Fitting an antibody to UPF0225 protein FHX52_1342

An aspartate in a cysteine-rich loop stands out at this site, where it meets the third heavy-chain binding loop of an antibody Fv. The target is UPF0225 protein FHX52_1342 from Actinomycetes. All structures here, and all verdicts on whether an edit strengthens, weakens or preserves binding, are computed rather than measured.

Target sequence: MTLGGGSRVVPEGELCPCDSTLPYAACCGPLVAGERLASTAEQLMRSRYTAYAVGEALHGWRTWHPATRPERVTPDPATTWTGLTVLRVEGGGEDDETGVVEFVARWREPSAGRGARTGELHEVSRFGRRAGRWLYVDGDVG

Starting antibody: VH: EVQLVESGGGLVQPGGSLRLSCAASGFTISYQGMHWVRQAPGKGLEWVGLISLYMSASIYDPKFQDRATISADNSKNTAYLQMNSLRAEDTAVYYCARNAHRRLAYWGQGTLVTVSS VL: DIQMTQSPSSLSASVGDRVTITCRASRDLSYELNWYQQKPGKAPKVLIYYADELQEGVPSRFSGSGSGTDYTLTISSLQPEDFATYYCLQNNLLPLTFGQGTKVEIK

The prefixes H: and L: mark the antibody's heavy and light chains, and target residues have no prefix. Numbering is sequential along each chain.

The aspartate is Asp19. In the starting model, CDR-H2 lies against Thr21 and Leu22 of the same loop, while CDR-L3 meets Gly13 to Leu15. Nearby, H:Tyr31 spans a strand and the helix residue Arg46, and acidic side chains in CDR-L2 pair with Arg108. Each mutant is built on and compared with the working design, the best one so far.

What happens on changing H:histidine 101 to phenylalanine, in CDR-H3? This edit is predicted to improve binding. The histidine rests on the strand residues Leu84, Thr85, Val104 and Arg106, and hydrogen-bonds to Thr85. Phenylalanine gives up that bond but keeps the packing, extends it to Gly83, and bonds to Asp19 through its backbone. H:Asn99 also gains a bond to Asp19, although H:Arg103 comes close to the like-charged Arg106. A larger, nonpolar ring probably suits this patch well enough to cover the costs. The mutant becomes the working design.

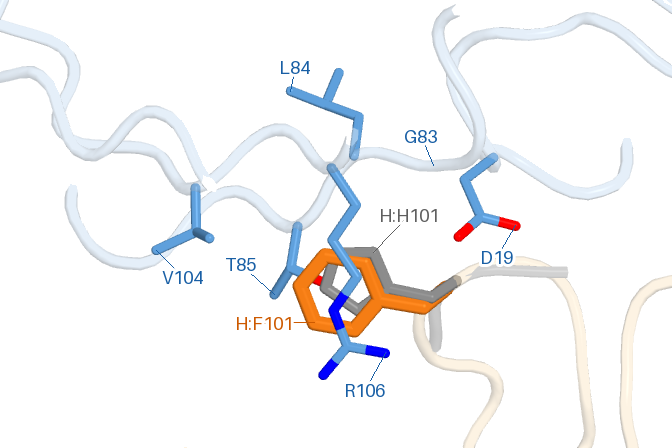
H:histidine 101 to phenylalanine, with the old side chain gray, the new one orange, and target residues Asp19, Gly83, Leu84, Thr85, Val104 and Arg106 blue. Throughout, dashed lines are the polar contacts of just the one model drawn; the text goes by what most predictions agree on, which may be fewer bonds.

What about the neighboring H:arginine 102 to serine, together with L:alanine 51 to serine in CDR-L2? The pair ranks worse and is dropped. The arginine lies along Thr82 and Gly83 and hydrogen-bonds to the backbone of Pro17. Serine keeps the backbone bond to Asp19 and adds a side-chain bond to it, but loses those other contacts. Position L:51 has no lasting contact in either form, so the lost reach of arginine is the likelier cause, though the edits are not separated.

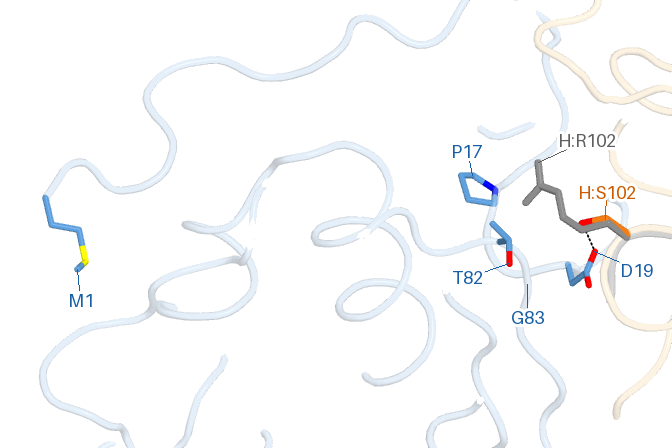
H:arginine 102 to serine, shown with Pro17, Asp19, Thr82 and Gly83.

How does L:leucine 29 to valine fare? It ranks about the same. Neither side chain engages the target steadily from this CDR-L1 position, so shortening it has no evident contact to disturb. The working design keeps leucine.

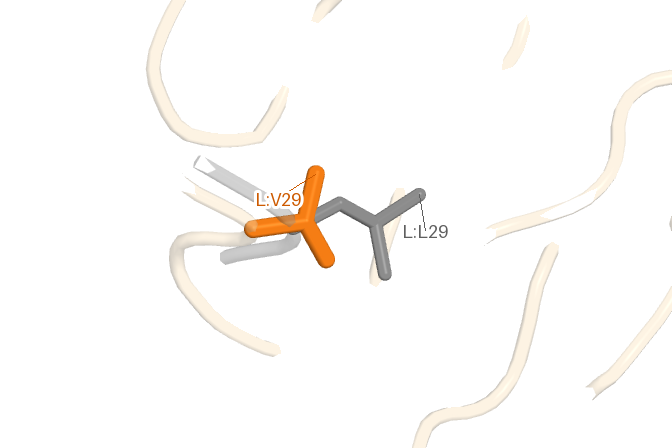
L:leucine 29 to valine, with no target residue near enough to draw.

What follows from H:serine 52 to glycine in CDR-H2, combined with L:leucine 93 to proline in CDR-L3? This mutant is expected to reduce affinity sharply and is discarded. The serine sits against Leu22, whereas glycine only grazes the loop. The leucine covers Gly13 and Glu14, while proline keeps only Gly13. H:Gln32 and H:Leu53 gain backbone bonds to the loop, but H:Tyr31 loses its packing on Val86 and Leu87 and its bond to Val89. Glycine loosens a backbone and proline restricts it, so either could have shifted how the antibody sits.

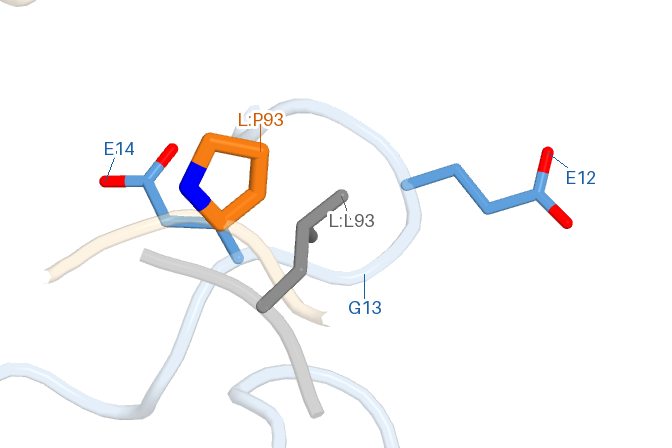
L:leucine 93 to proline, beside Glu12, Gly13 and Glu14.

How does the model respond to H:tyrosine 31 to glutamate in CDR-H1, along with H:arginine 102 to glutamine? The mutant ranks far worse, and neither edit is kept. The tyrosine lies across the strand from Val86 to Val89 and hydrogen-bonds to the Val89 backbone. Glutamate retains the backbone bond to Arg46 but loses Leu87, Arg88 and the Val89 bond. Glutamine still meets Asp19 and Thr82, but not Pro17 or Gly83. A salt bridge does appear between L:Arg27 and Glu14. Placing a charge on a largely nonpolar stretch is plausibly costly, although both edits may contribute.

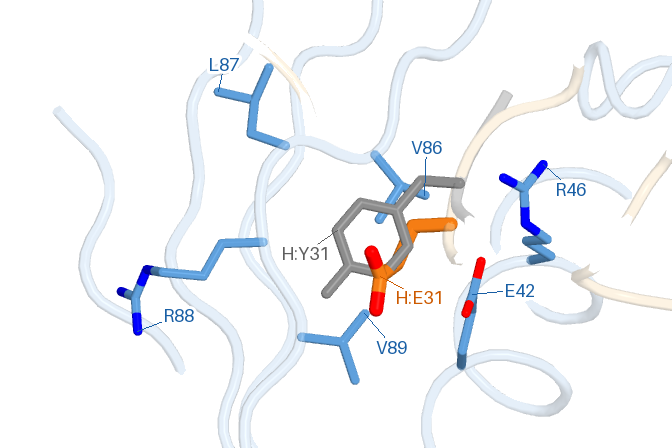
H:tyrosine 31 to glutamate, with Glu42, Arg46 and Val86 to Val89.

What comes of H:glycine 33 to alanine in CDR-H1, plus L:asparagine 92 to leucine in CDR-L3? Together they are expected to enhance affinity. Glycine hardly reaches Thr21, while alanine's methyl group settles against it. Leucine forfeits the asparagine's hydrogen bond to Glu14, but still leans on that residue and keeps the backbone pairing with Leu15. Glu14 now forms a salt bridge with L:Arg27, while H:Tyr54 leaves Ser20 and L:Tyr50 leaves Thr82. The snugger fit or the new charge pair could explain the gain, and neither edit can be credited alone. Both enter the working design.

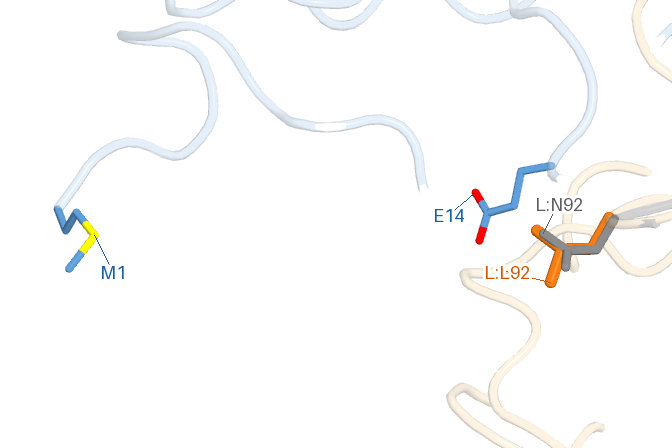
L:asparagine 92 to leucine, shown with Met1 and Glu14.

Back in CDR-H2, what does H:serine 52 to asparagine do? It ranks better and is carried forward. Like serine, asparagine rests on Leu22, but it also hydrogen-bonds to the backbone of Ser20. Alongside it, H:Tyr54 regains Ser20 and H:Met55 reaches Cys27, while H:Asn99 stops packing against Thr21. Loops often leave backbone groups free to pair, and the longer amide side chain seems to span a gap that serine cannot.

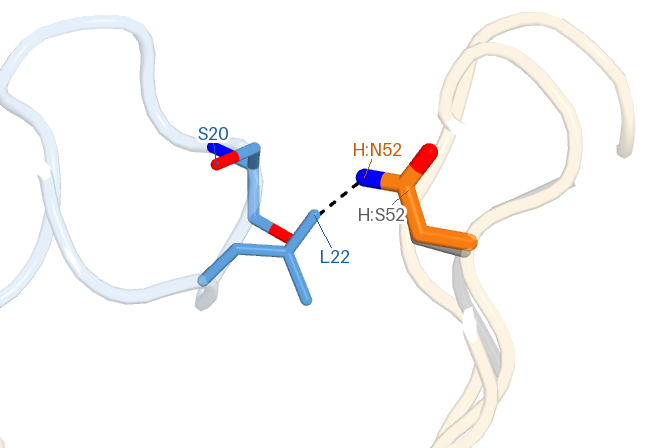
H:serine 52 to asparagine, next to Ser20 and Leu22.

What is the effect of H:arginine 102 to lysine? Binding is predicted to stay about the same, so arginine remains. In the current working design, both residues bond to Asp19 through their backbone and lie against Thr82. Set beside the serine and glutamine mutants, this suggests a preference for a long, positive side chain, although each of those carries another edit too.

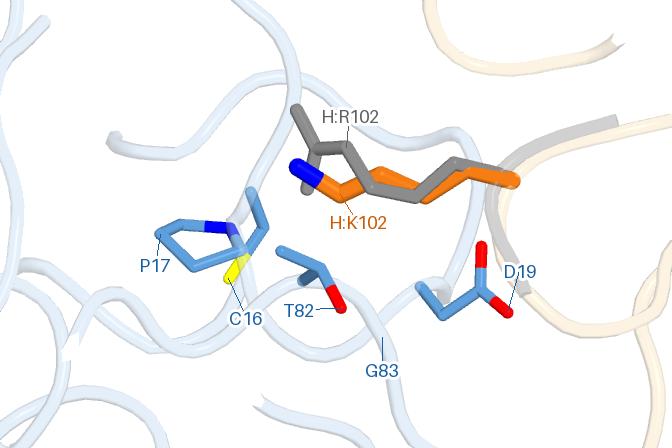
H:arginine 102 to lysine, among Cys16, Pro17, Asp19, Thr82 and Gly83.

Where does L:asparagine 91 to methionine, in CDR-L3, land? It ranks level with the working design and is not adopted. Asparagine only brushes Leu15, and methionine only brushes Leu15 and Thr21, so the longer side chain apparently finds little to grip. H:Asn99 gains a hydrogen bond to Thr21 without evident benefit.

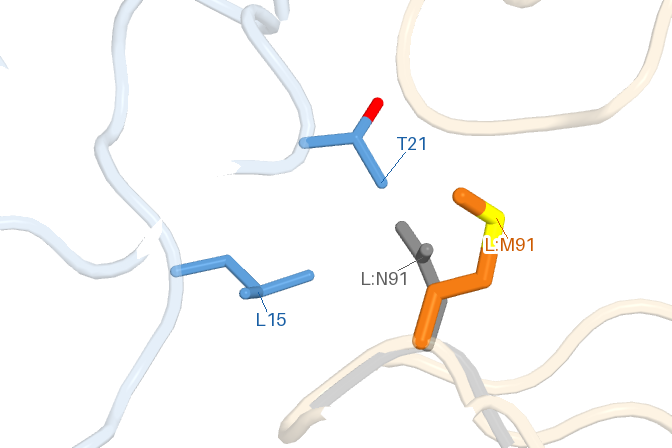
L:asparagine 91 to methionine, near Leu15 and Thr21.

And H:serine 58 to alanine, in CDR-H2? Expected affinity is essentially unchanged, and serine stays. Neither residue holds a contact with the target. The adjacent H:Ile59 slips off Leu22, which hints that this contact is dispensable while other residues cover the leucine.

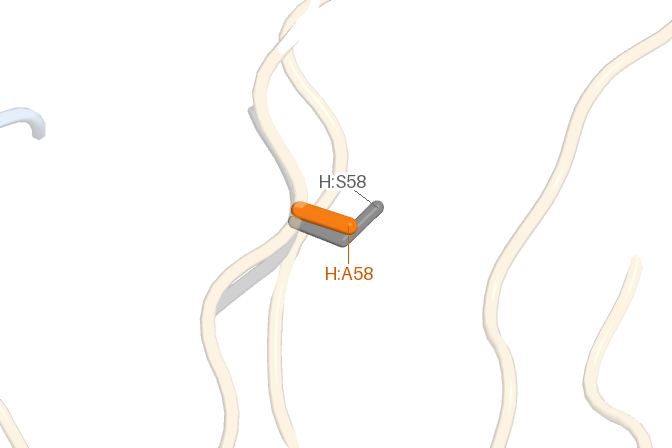
H:serine 58 to alanine, with no target residue close enough to show.

What results from adding a charge to CDR-H3 with H:alanine 100 to glutamate? The edit is predicted to preserve binding. Both side chains merely skim Asp19 and Thr85. An acid near Asp19 might be repelled, but the contact is presumably too slight to matter. Alanine is retained.

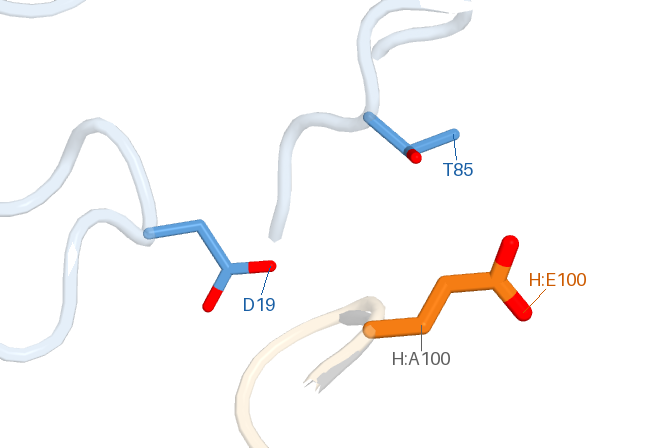
H:alanine 100 to glutamate, shown with Asp19 and Thr85.

What about removing a charge from CDR-L1 with L:glutamate 32 to asparagine? The ranking hardly moves, and the edit is set aside. Neither the acid nor the amide has a steady partner on the target.

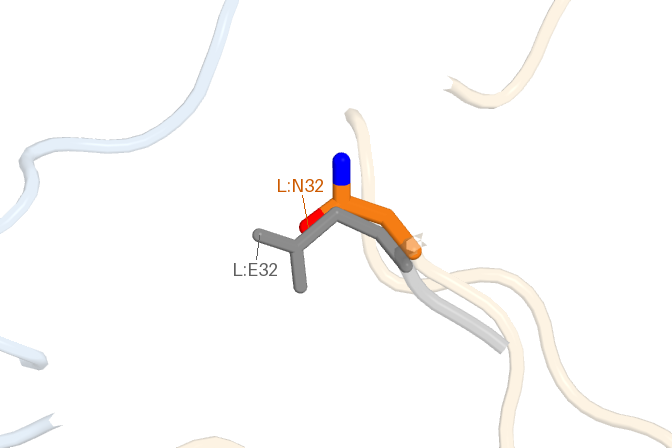
L:glutamate 32 to asparagine, with no target residue within drawing range.

In the same loop, how does L:serine 30 to asparagine compare? Predicted binding is much as before. Serine has no stable contact, and asparagine makes only a glancing approach to Met1 and Thr2 at the target's amino terminus. The working design keeps serine.

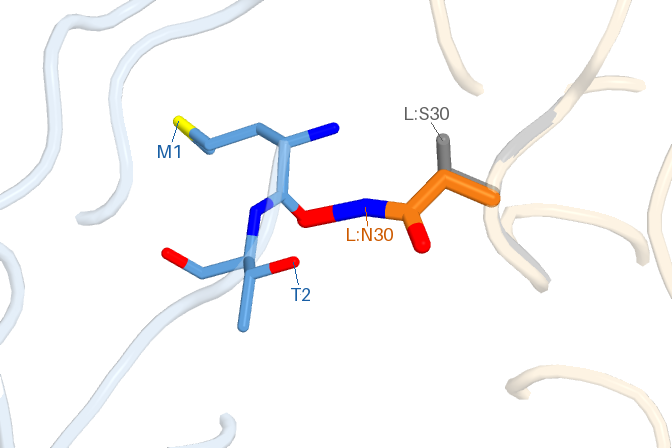
L:serine 30 to asparagine, near Met1 and Thr2.

What happens with L:leucine 94 to asparagine, in CDR-L3? The mutant ranks about equal and is not taken up. Leucine sits against Leu15, whereas asparagine only grazes Leu15, Thr21, Leu22 and Pro23. The contacts do not explain why losing this nonpolar pairing carries no clear cost.

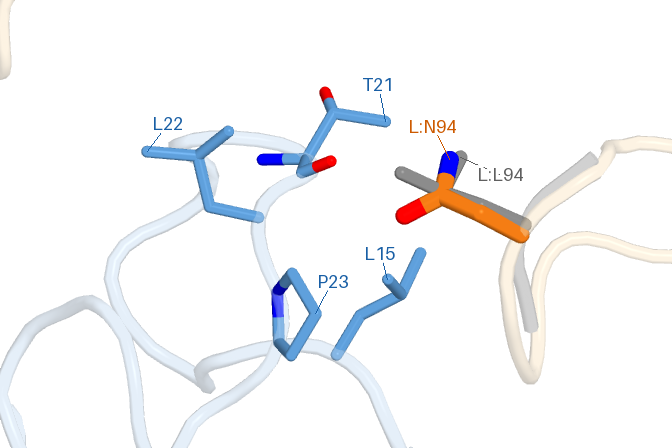
L:leucine 94 to asparagine, with Leu15, Thr21, Leu22 and Pro23.

The best design overall combines H:histidine 101 to phenylalanine, H:glycine 33 to alanine, L:asparagine 92 to leucine and H:serine 52 to asparagine. It ranks far better than the start, and its interface is predicted with confidence.

Final antibody: VH: EVQLVESGGGLVQPGGSLRLSCAASGFTISYQAMHWVRQAPGKGLEWVGLINLYMSASIYDPKFQDRATISADNSKNTAYLQMNSLRAEDTAVYYCARNAFRRLAYWGQGTLVTVSS VL: DIQMTQSPSSLSASVGDRVTITCRASRDLSYELNWYQQKPGKAPKVLIYYADELQEGVPSRFSGSGSGTDYTLTISSLQPEDFATYYCLQNLLLPLTFGQGTKVEIK

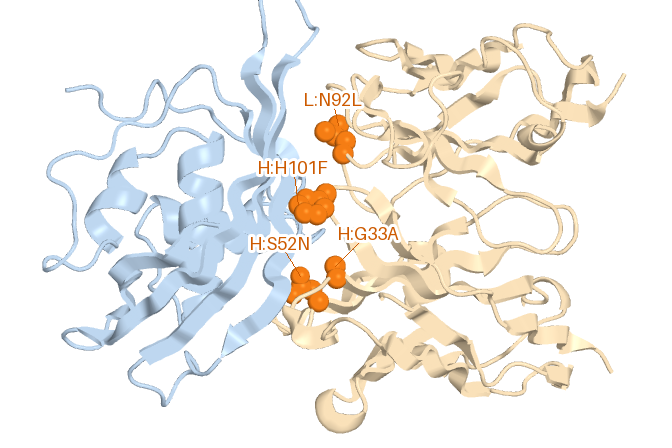
The whole final complex, with the target pale blue, the antibody pale orange, and side chains that differ from the start as orange spheres.

What, then, does this target want from a binder? On its strands, the predictions favor aromatic rings: phenylalanine at H:101 over Leu84 and Val104, and probably tyrosine at H:31 along Val86 to Val89. On its loop, they favor hydrogen bonds backed by close packing. Asparagine at H:52 reaches the Ser20 backbone while resting on Leu22, and H:Asn99 and the CDR-H3 backbone hold Asp19. Arginine or lysine serves at H:102, reaching Thr82. Alanine at H:33 and leucine at L:92 are favored as a pair, and the modelled interface also matches charges, L:Arg27 with Glu14 and L:Glu53 with Arg108.

The predictions argue most strongly against glycine at H:52 with proline at L:93, and against glutamate at H:31 with glutamine at H:102. Both combinations loosen the hold of H:31 on its strand. Serine at both H:102 and L:51 is also disfavored, and swaps that leave a side chain at the fringe of the interface offer no predicted gain.